Scientist: The target is a bacterial hydrogenase maturation protease, with this sequence: MKSPAPNQPDPRVVILGVGNELNGDDRAGVAVAEFLQAQLNNPRFLVLNGGNAPENYVGKVIKFAPQVVLLIDAADLGEPPGAVRLVEWDETQGLSASTHSLPPSVMAKYLIAELGCQVLVLAIQAGSLELMQPLTPPVAQAVGEIVETLSQI

The starting design is a 94-residue minibinder: QRRAGRDDRRRRRRRRRFEPKEILKFIGKFTKLAKDGKISAEVARLILLLLSLVLRSFERRIDDSGDKEDNDFAAELDFLLRTIFFRFMLLREQ

This is the structural model for those sequences.
């Protein structure tokens, strides 16, 4: 009989919101994380607000030992604002709407090497990146739909 | 408006849009991972829910286009996602 990992439910998923809170729609991934942190009460999920330095949470992610790491980030998908795509971590080059201190691909490679996990990006097409502006309406709608979807688990 | 009688411009604008075949790629990948025991059925269901959300985003873009091929493809993807989701529900119970 296989013993479960102590104090960790199985299966496990990390949801890591990424973005700059001050740059309009670039905070979309952070907004998702904040809403989920307030709403989701499911021990199979670890929800992290990574901000513009998600690599600071790599240690927490490794300790949680997820099967999937889901990054949520604003992007330039060439689509109308609020469009959502699921992409592989290695297909995100040039898609991110913001500058990160460490490219997400570097963090993803490290996590895969340490855990053998899947790393995916849920990308949200940004509409506006202007400082100190709220999420544009279509991006806010996408954030709400993502939160609702992820809360079903 | 811009799409009426302008097939060349529609092809150029469609090159900028979401390609729904990426949904098929993820369905295949995560179905195989679940079958191989590398992810749980519950994680696979999460991915299928996310793919349904992505499909809704695509459907909103094509609703006003009148493009029958895109609408037919989206309907086929929706049926496939529902079918696979049901199979993962059954596997969880067993």
């Amino acid at each position: 009989m296989k013993s479960p990992a102590p104090n960790q439910p199985d299966p496990r998923v990390v949801i890591l919101g990424v973005g700059n809170e001050l740059n309009g729609d670039d905070r979309a991934g952070v907004a998702v994380a904040e809403f989920l942190q307030a709403q989701l009460n499911n021990p199979r999920f670890l929800v992290l607000n990574g901000g513009n330095a998600p690599e600071n949470y790599v240690g927490k992610v490794i300790k949680f030992a997820p099967q999937v790491v889901l990054l949520i980030d604003a992007a330039d998908l060439g689509e109308p604002p609020g469009a959502v795509r699921l992409v592989e971590w290695d297909e995100t080059q040039g898609l991110s709407a913001s500058t990160h201190s460490l490219p997400p691909s570097v963090m993803a490679k490290y996590l895969i090497a340490e855990l053998g996990c899947q790393v995916l990006v849920l990308a949200i097409q940004a509409g506006s990146l202007e400082l100190m502006q709220p999420l544009t309406p279509p991006v806010a709608q996408a954030v709400g739909e993502i939160v609702e979807t992820l809360s079903q688990i | 408006q811009r799409r009426a009688g302008r097939d060349d411009r529609r092809r150029r604008r469609r090159r900028r849009r979401f390609e729904p075949k990426e949904i098929l790629k993820f369905i295949g990948k995560f179905t195989k991972l679940a079958k191989d025991g590398k992810i749980s059925a519950e994680v696979a269901r999460l991915i299928l829910l996310l793919l349904s959300l992505v499909l809704r985003s695509f459907e909103r873009r094509i609703d006003d286009s009148g493009d029958k091929e895109d609408n037919d493809f989206a309907a086929e993807l929706d049926f496939l996602l529902r079918t696979i989701f049901f199979r993962f529900m059954l596997l969880r119970e067993q």

How does it sit on the target?

Colleague: Every structure and change in binding here is computed, not measured. The binder's helix 3 lays Leu46, Leu50, Leu53 and Val54 across a largely hydrophobic surface formed by the target's strands and last helix. Its helix 2 adds Phe26 and Phe30 against target Leu120, and salt bridges line the edges.

Scientist: What happens if binder Glu22 goes to His and Lys38 to Tyr?

Colleague: The mutant ranks about the same, so neither mutation is kept. His22 gives up the salt bridge to target Arg85, and Tyr38 only grazes the target, as the lysine does. That bridge appears dispensable.

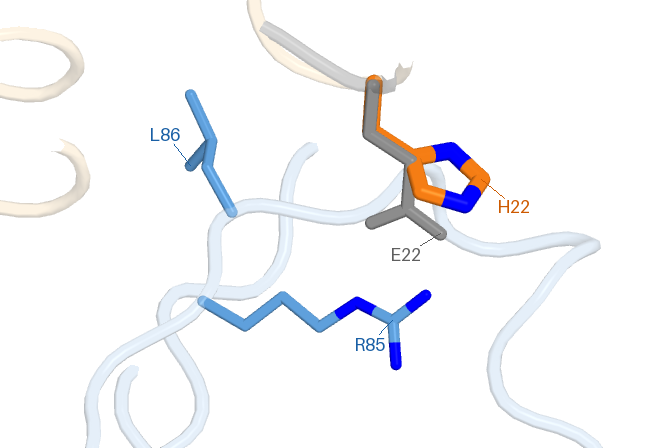
Glu22 to His, with the old side chain gray, the new one orange, and target Arg85 and Leu86 blue. Here and below, any dashes link polar atoms that lie close in one sampled model; some don't hold up in repeat predictions, and the text doesn't count them.

Scientist: And Ile39 to Asn with Glu42 to Tyr?

Colleague: Predicted binding is weaker. Tyr42 trades the salt bridge with target Arg44 for a hydrogen bond to target Asn42 and wider packing, while binder position 39 stays marginal. The pose shifts and binder Phe26 loses some packing. The bulky ring may displace the binder, but neither mutation is tested alone.

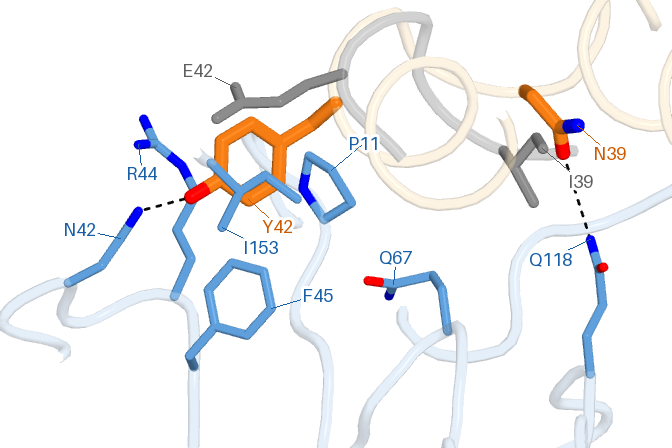
Glu42 to Tyr and Ile39 to Asn, with target Asn42, Arg44, Gln67 and Gln118.

Scientist: What about Phe18 to Lys with Glu42 to Thr?

Colleague: Predicted affinity is essentially unchanged. Lys18 only brushes target Arg85, and Thr42 loses the bridge to target Arg44. Binder Leu49 and Leu50 gain hydrophobic contacts, which may compensate.

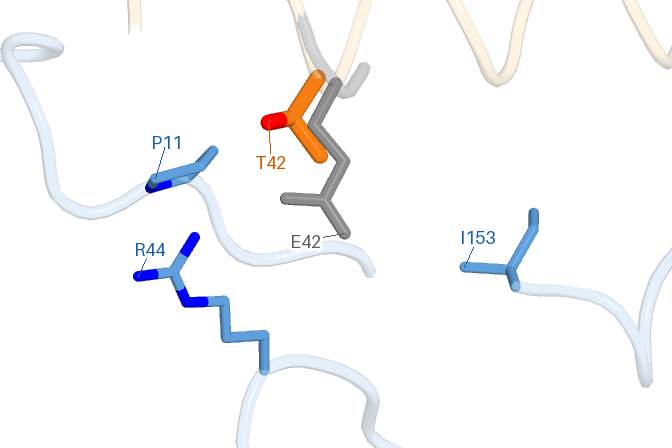
Glu42 to Thr, near target Pro11, Arg44 and Ile153.

Scientist: How does Lys35 to Ala with Ser40 to His fare?

Colleague: It ranks about level with the start. Position 35 has no steady contact either way. His40 rests against target Gln8 and Pro11 but lacks the serine's backbone hydrogen bond to target Gln67. Gains and losses seem to cancel.

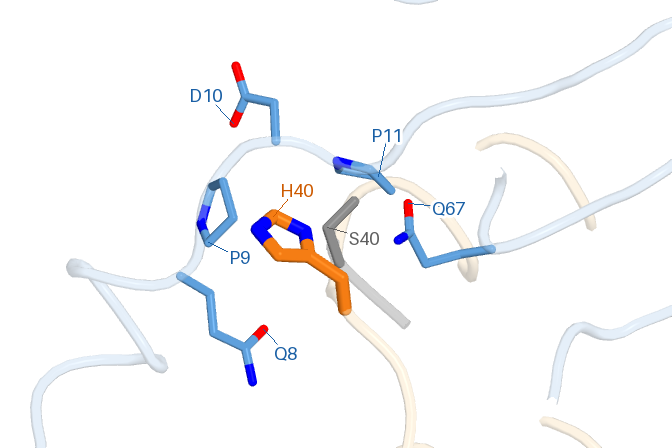
Ser40 to His, near target Gln8, Pro11 and Gln67.

Scientist: Suppose Phe18 and Phe30 both go to Tyr?

Colleague: Predicted binding holds about steady. Tyr18 adds contact with target Glu79, and Tyr30 hydrogen-bonds to target Glu88 and Gln118 while staying against Leu120. Binder Lys29 and Leu33 lose their hold on that glutamine, so the hydroxyls may simply exchange one interaction for another.

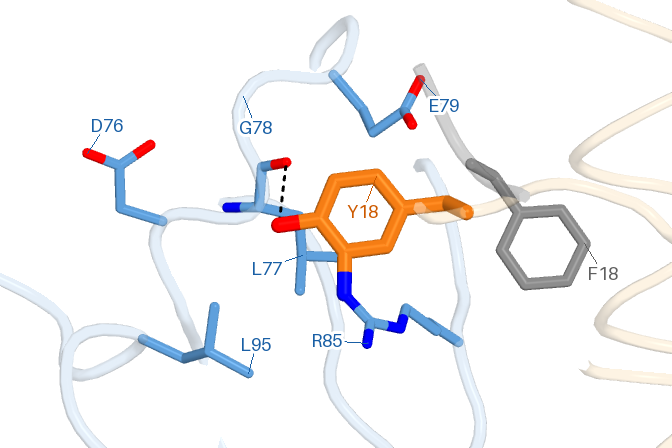
Phe18 to Tyr, near target Leu77, Glu79 and Arg85.

Scientist: And Phe26 to Ile with Ile47 to Trp?

Colleague: This mutant ranks lower. Phe26 spans target Leu86, Val87, Glu88 and Leu120, whereas Ile26 reaches only Leu86. Trp47 meets both target leucines, but binder Phe30 loses its packing. The added bulk on helix 3 apparently cannot replace the aromatic contacts of helix 2.

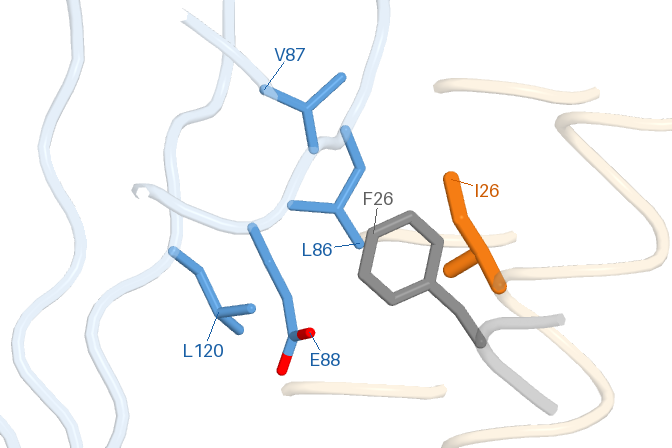
Phe26 to Ile, with target Leu86, Val87, Glu88 and Leu120.

Scientist: What comes of Glu22 to Ile with Leu53 to Lys?

Colleague: Predicted binding is far weaker, and no reliable pose emerges. Leu53 normally nestles among target Val84, Glu145, Ile146 and Thr149. Since histidine is tolerated at position 22, I suspect the cost of burying a charge at 53, even with a glutamate nearby.

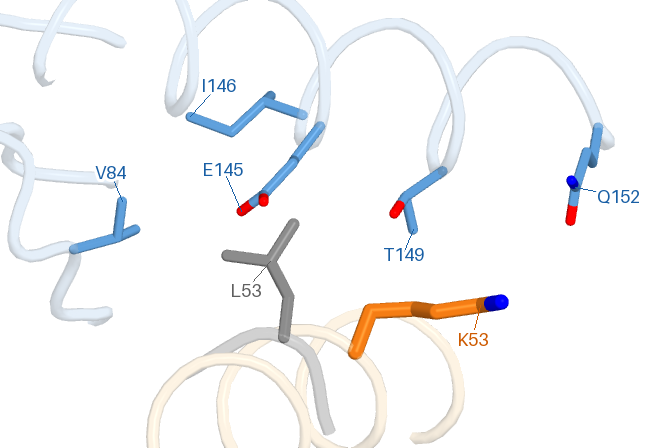
Leu53 to Lys, with target Val84, Glu145, Ile146 and Thr149.

Scientist: How about Leu51 to Phe with Arg61 to Ser?

Colleague: The pair is predicted to diminish binding. Phe51 loses the leucine's contact with target Leu86. The short, neutral Ser61 cannot form the salt bridge to target Glu79 and scarcely reaches Pro80. Either loss could be responsible.

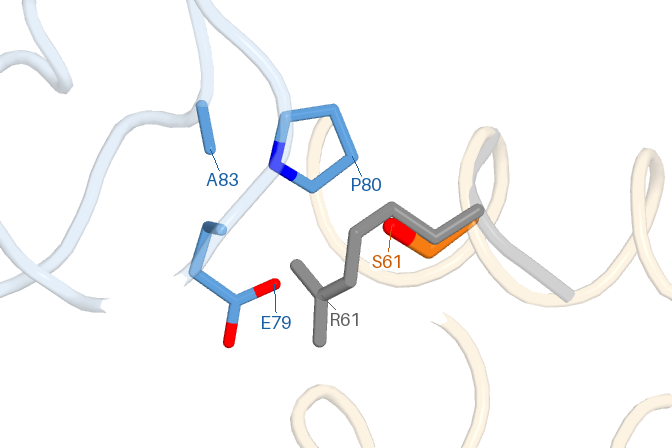
Arg61 to Ser, near target Glu79, Pro80 and Ala83.

Scientist: And Lys29 to Leu with Val54 to Gly?

Colleague: It ranks far lower, and the binder cannot be placed with confidence. Leucine cannot make Lys29's polar links to target Glu88 and Gln118. Glycine removes the side chain covering target Val84, Arg85 and Leu86, and it also tends to destabilize helices. Both mutations plausibly hurt.

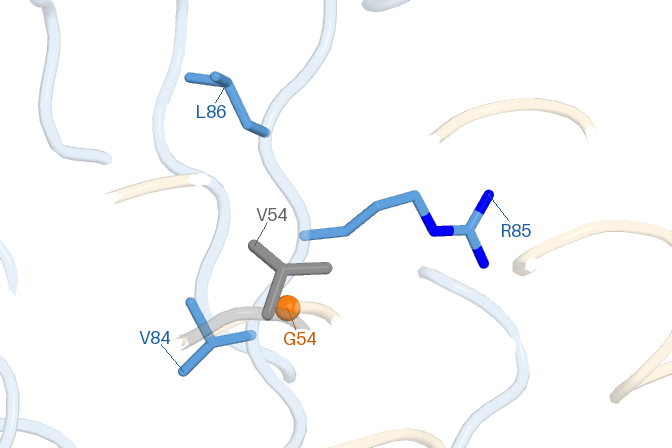
Val54 to Gly, with target Val84, Arg85 and Leu86.

Scientist: What does Lys25 to Tyr with Leu46 to Glu do?

Colleague: Predicted affinity is far lower. Tyr25 loses the bridge to target Glu91, and the binder adopts a different pose. Leu46 sits among target Val13, Phe45, Leu150 and Ile153, but Glu46 ends up by target Val84, Arg85 and Leu86. The original hydrophobic patch probably rejects a carboxylate, though the tyrosine may contribute. The start remains the best design so far.

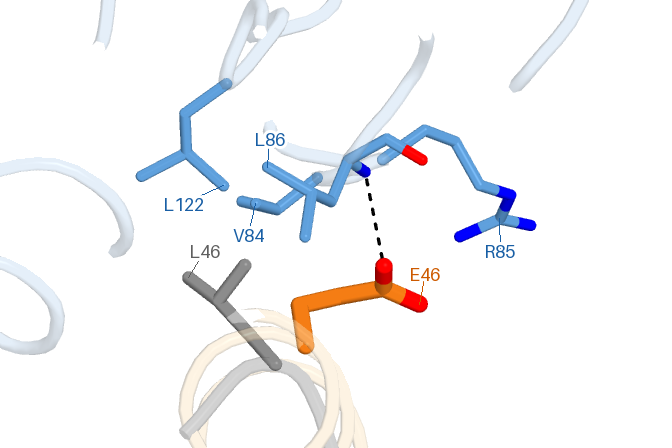
Leu46 to Glu, with the old binder laid onto the new pose beside target Val84, Arg85 and Leu86.

Scientist: What about Val43 to Asn with Leu50 to Ile?

Colleague: Predicted binding is stronger, and both mutations carry forward. Asn43 keeps the valine's contact with target Val68, reaches Pro11, and hydrogen-bonds to Arg44 and Gln67. Ile50 retains target Leu70 and Leu150 and adds Leu86. A polar group seems to suit the rim while the center stays hydrophobic, but the credit cannot be divided.

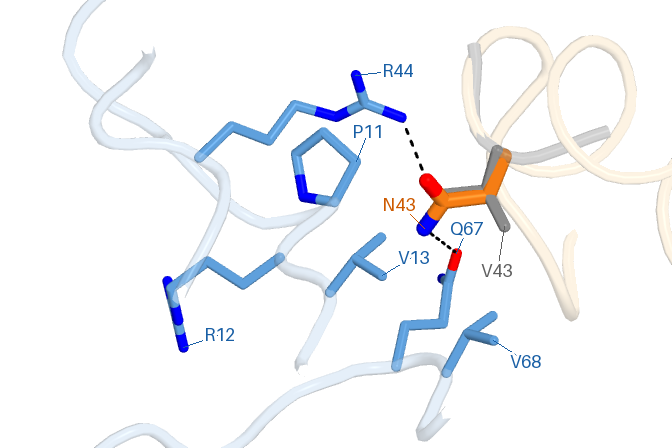
Val43 to Asn, with target Pro11, Arg44, Gln67 and Val68.

Scientist: From there, what if Glu22 goes to Asp and Asn43 to Thr?

Colleague: The mutant ranks higher and becomes the best design so far. The local contacts don't explain why: Asp22 loses the bridge to target Arg85, and Thr43 keeps only the hydrogen bond to target Gln67. Elsewhere, binder Arg16 now pairs with target Glu79, and binder Arg17 hydrogen-bonds to the backbone of target Glu91 and Gln93. That newly engaged loop may account for the gain.

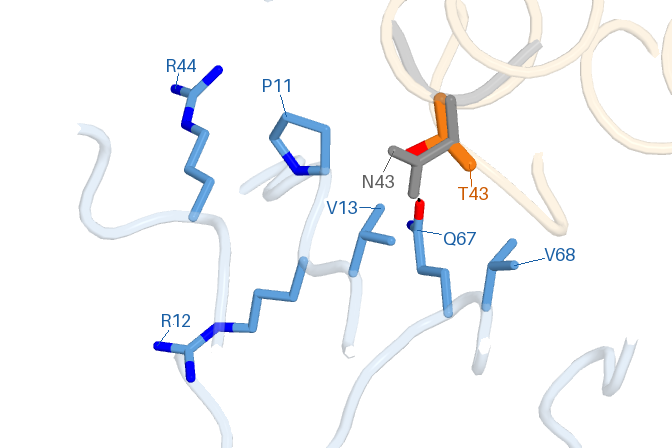
Asn43 to Thr, with target Pro11, Arg44, Gln67 and Val68.

Scientist: And Thr43 to Asn with Ile50 to Leu, keeping Asp22?

Colleague: That is expected to be a weaker binder. Asn43 regains target Arg44 and Val68, while Leu50 exchanges target Leu86 and Leu150 for Leu70 and Leu122. The new links from binder Arg16 and Arg17 disappear, so Asp22 alone seems insufficient to hold the loop there. Richer contacts at one position need not improve the whole interface.

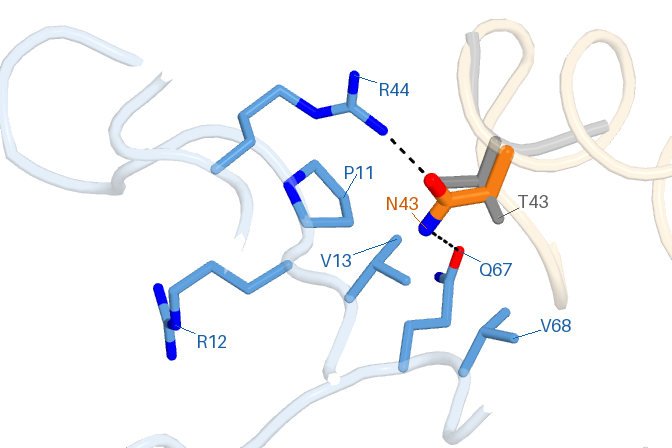
Thr43 to Asn, with target Arg44, Gln67 and Val68.

Scientist: How does Glu42 to Asp with Leu80 to Asp fare?

Colleague: It ranks lower. The shorter Asp42 keeps the bridge to target Arg44 but loses Ile153, and binder Arg60 lets go of the target loop from Pro80 to Gly82. Binder position 80 has no steady target contact, though aspartate there might unsettle helix 4.

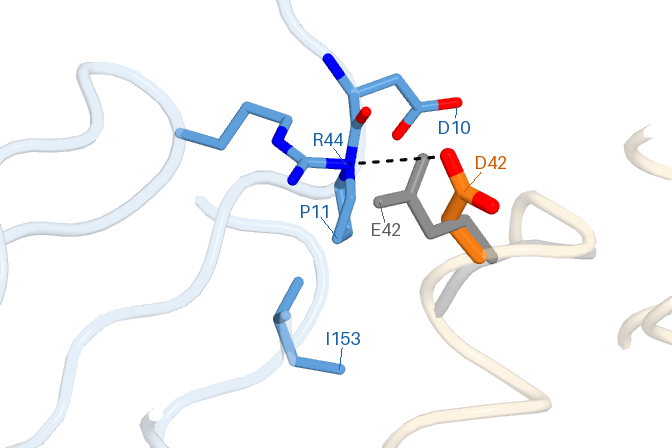
Glu42 to Asp, near target Pro11, Arg44 and Ile153.

Scientist: What about Phe18 to Arg with Glu42 to Asp?

Colleague: Predicted binding is much weaker. In the best design so far, Phe18 lies among target Leu77, Arg85, Val87 and Leu95. Arg18 holds none of them, its neighbors Arg16 and Arg17 lose their polar links, and Asp42 loses the salt bridge. Lysine is tolerated at 18 in the starting design, so the ring may matter mainly once this loop is seated.

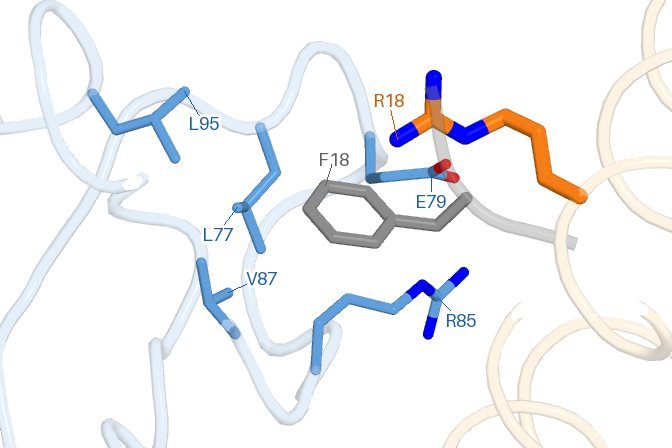
Phe18 to Arg, with target Leu77, Arg85, Val87 and Leu95.

Scientist: And Phe18 to Glu, also with Glu42 to Asp?

Colleague: Predicted affinity is lower than for the best design so far, though the drop is smaller than with arginine. Glu18 also makes no lasting contact, and binder Arg17 disengages. Asp42 bridges to target Arg44 but lies near the like charge of target Asp10. Neither charge seems to replace the ring at 18, although Asp42 may share the blame.

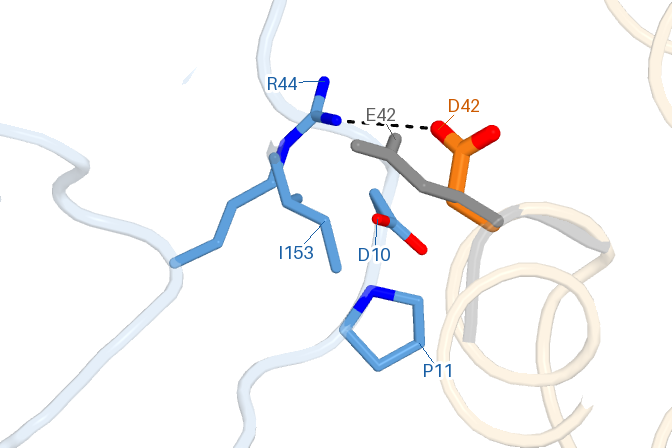
Glu42 to Asp, near target Asp10, Pro11 and Arg44.

Scientist: What happens with Phe30 to Leu and Arg60 to Ser?

Colleague: The mutant ranks far lower, with no trustworthy pose. Phe30 normally covers target Gln118 and Leu120, while Arg60 lies along target Pro80, Gly82 and Ala83 and hydrogen-bonds to the backbone of Pro81 and Gly82. Shrinking both side chains probably loosens separate parts of the interface at once.

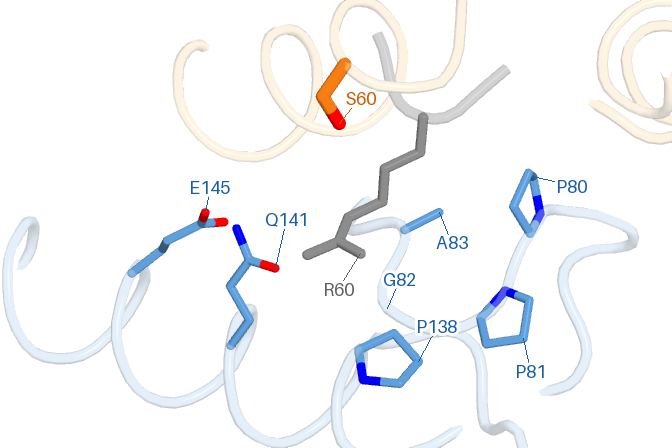
Arg60 to Ser, with the mutant laid onto the earlier design's pose beside target Pro80, Pro81, Gly82 and Ala83.

Scientist: Which design is best overall?

Colleague: The one carrying Glu22 to Asp, Val43 to Thr and Leu50 to Ile. It ranks far higher than the start, and its interface is predicted with confidence. Its sequence is: QRRAGRDDRRRRRRRRRFEPKDILKFIGKFTKLAKDGKISAETARLILLILSLVLRSFERRIDDSGDKEDNDFAAELDFLLRTIFFRFMLLREQ

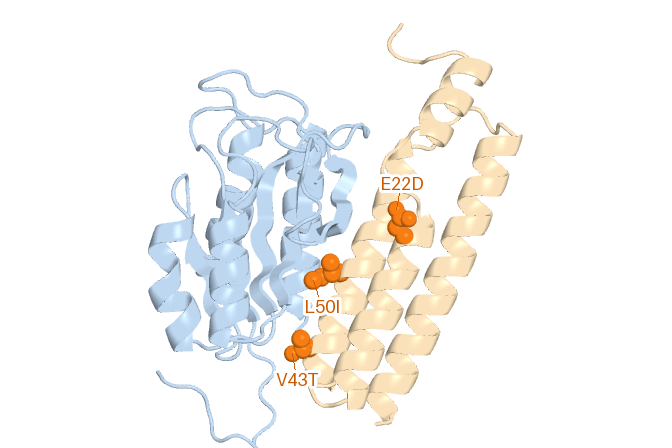
The final complex, with the target pale blue, the binder pale orange, and side chains that differ from the start as orange spheres.

Scientist: So what does this target want from a binder?

Colleague: The predictions favor a hydrophobic helix face, with binder Leu46, Ile50, Leu53 and Val54 against the target's strands and last helix, flanked by aromatic rings at 26 and 30. They also favor a seated loop, with binder Phe18 against target Leu77, Val87 and Leu95, and arginines at 16 and 17 making polar links.

At the rim, they favor binder Thr43 by target Gln67, Glu42 by target Arg44, and long arginines at 60 and 61 along the target loop around Glu79 and Pro80. Binder lysines at 25 and 29 meet target Glu91 and Glu88, while a salt bridge from 22 appears unnecessary.

Because the mutations come in pairs, individual causes remain inferences. Still, the predictions argue against charges at binder positions 46 and 53, or at 18 once its loop is seated. They also disfavor glycine at 54, aspartate or tyrosine at 42, and smaller side chains at 26, 30, 60 and 61.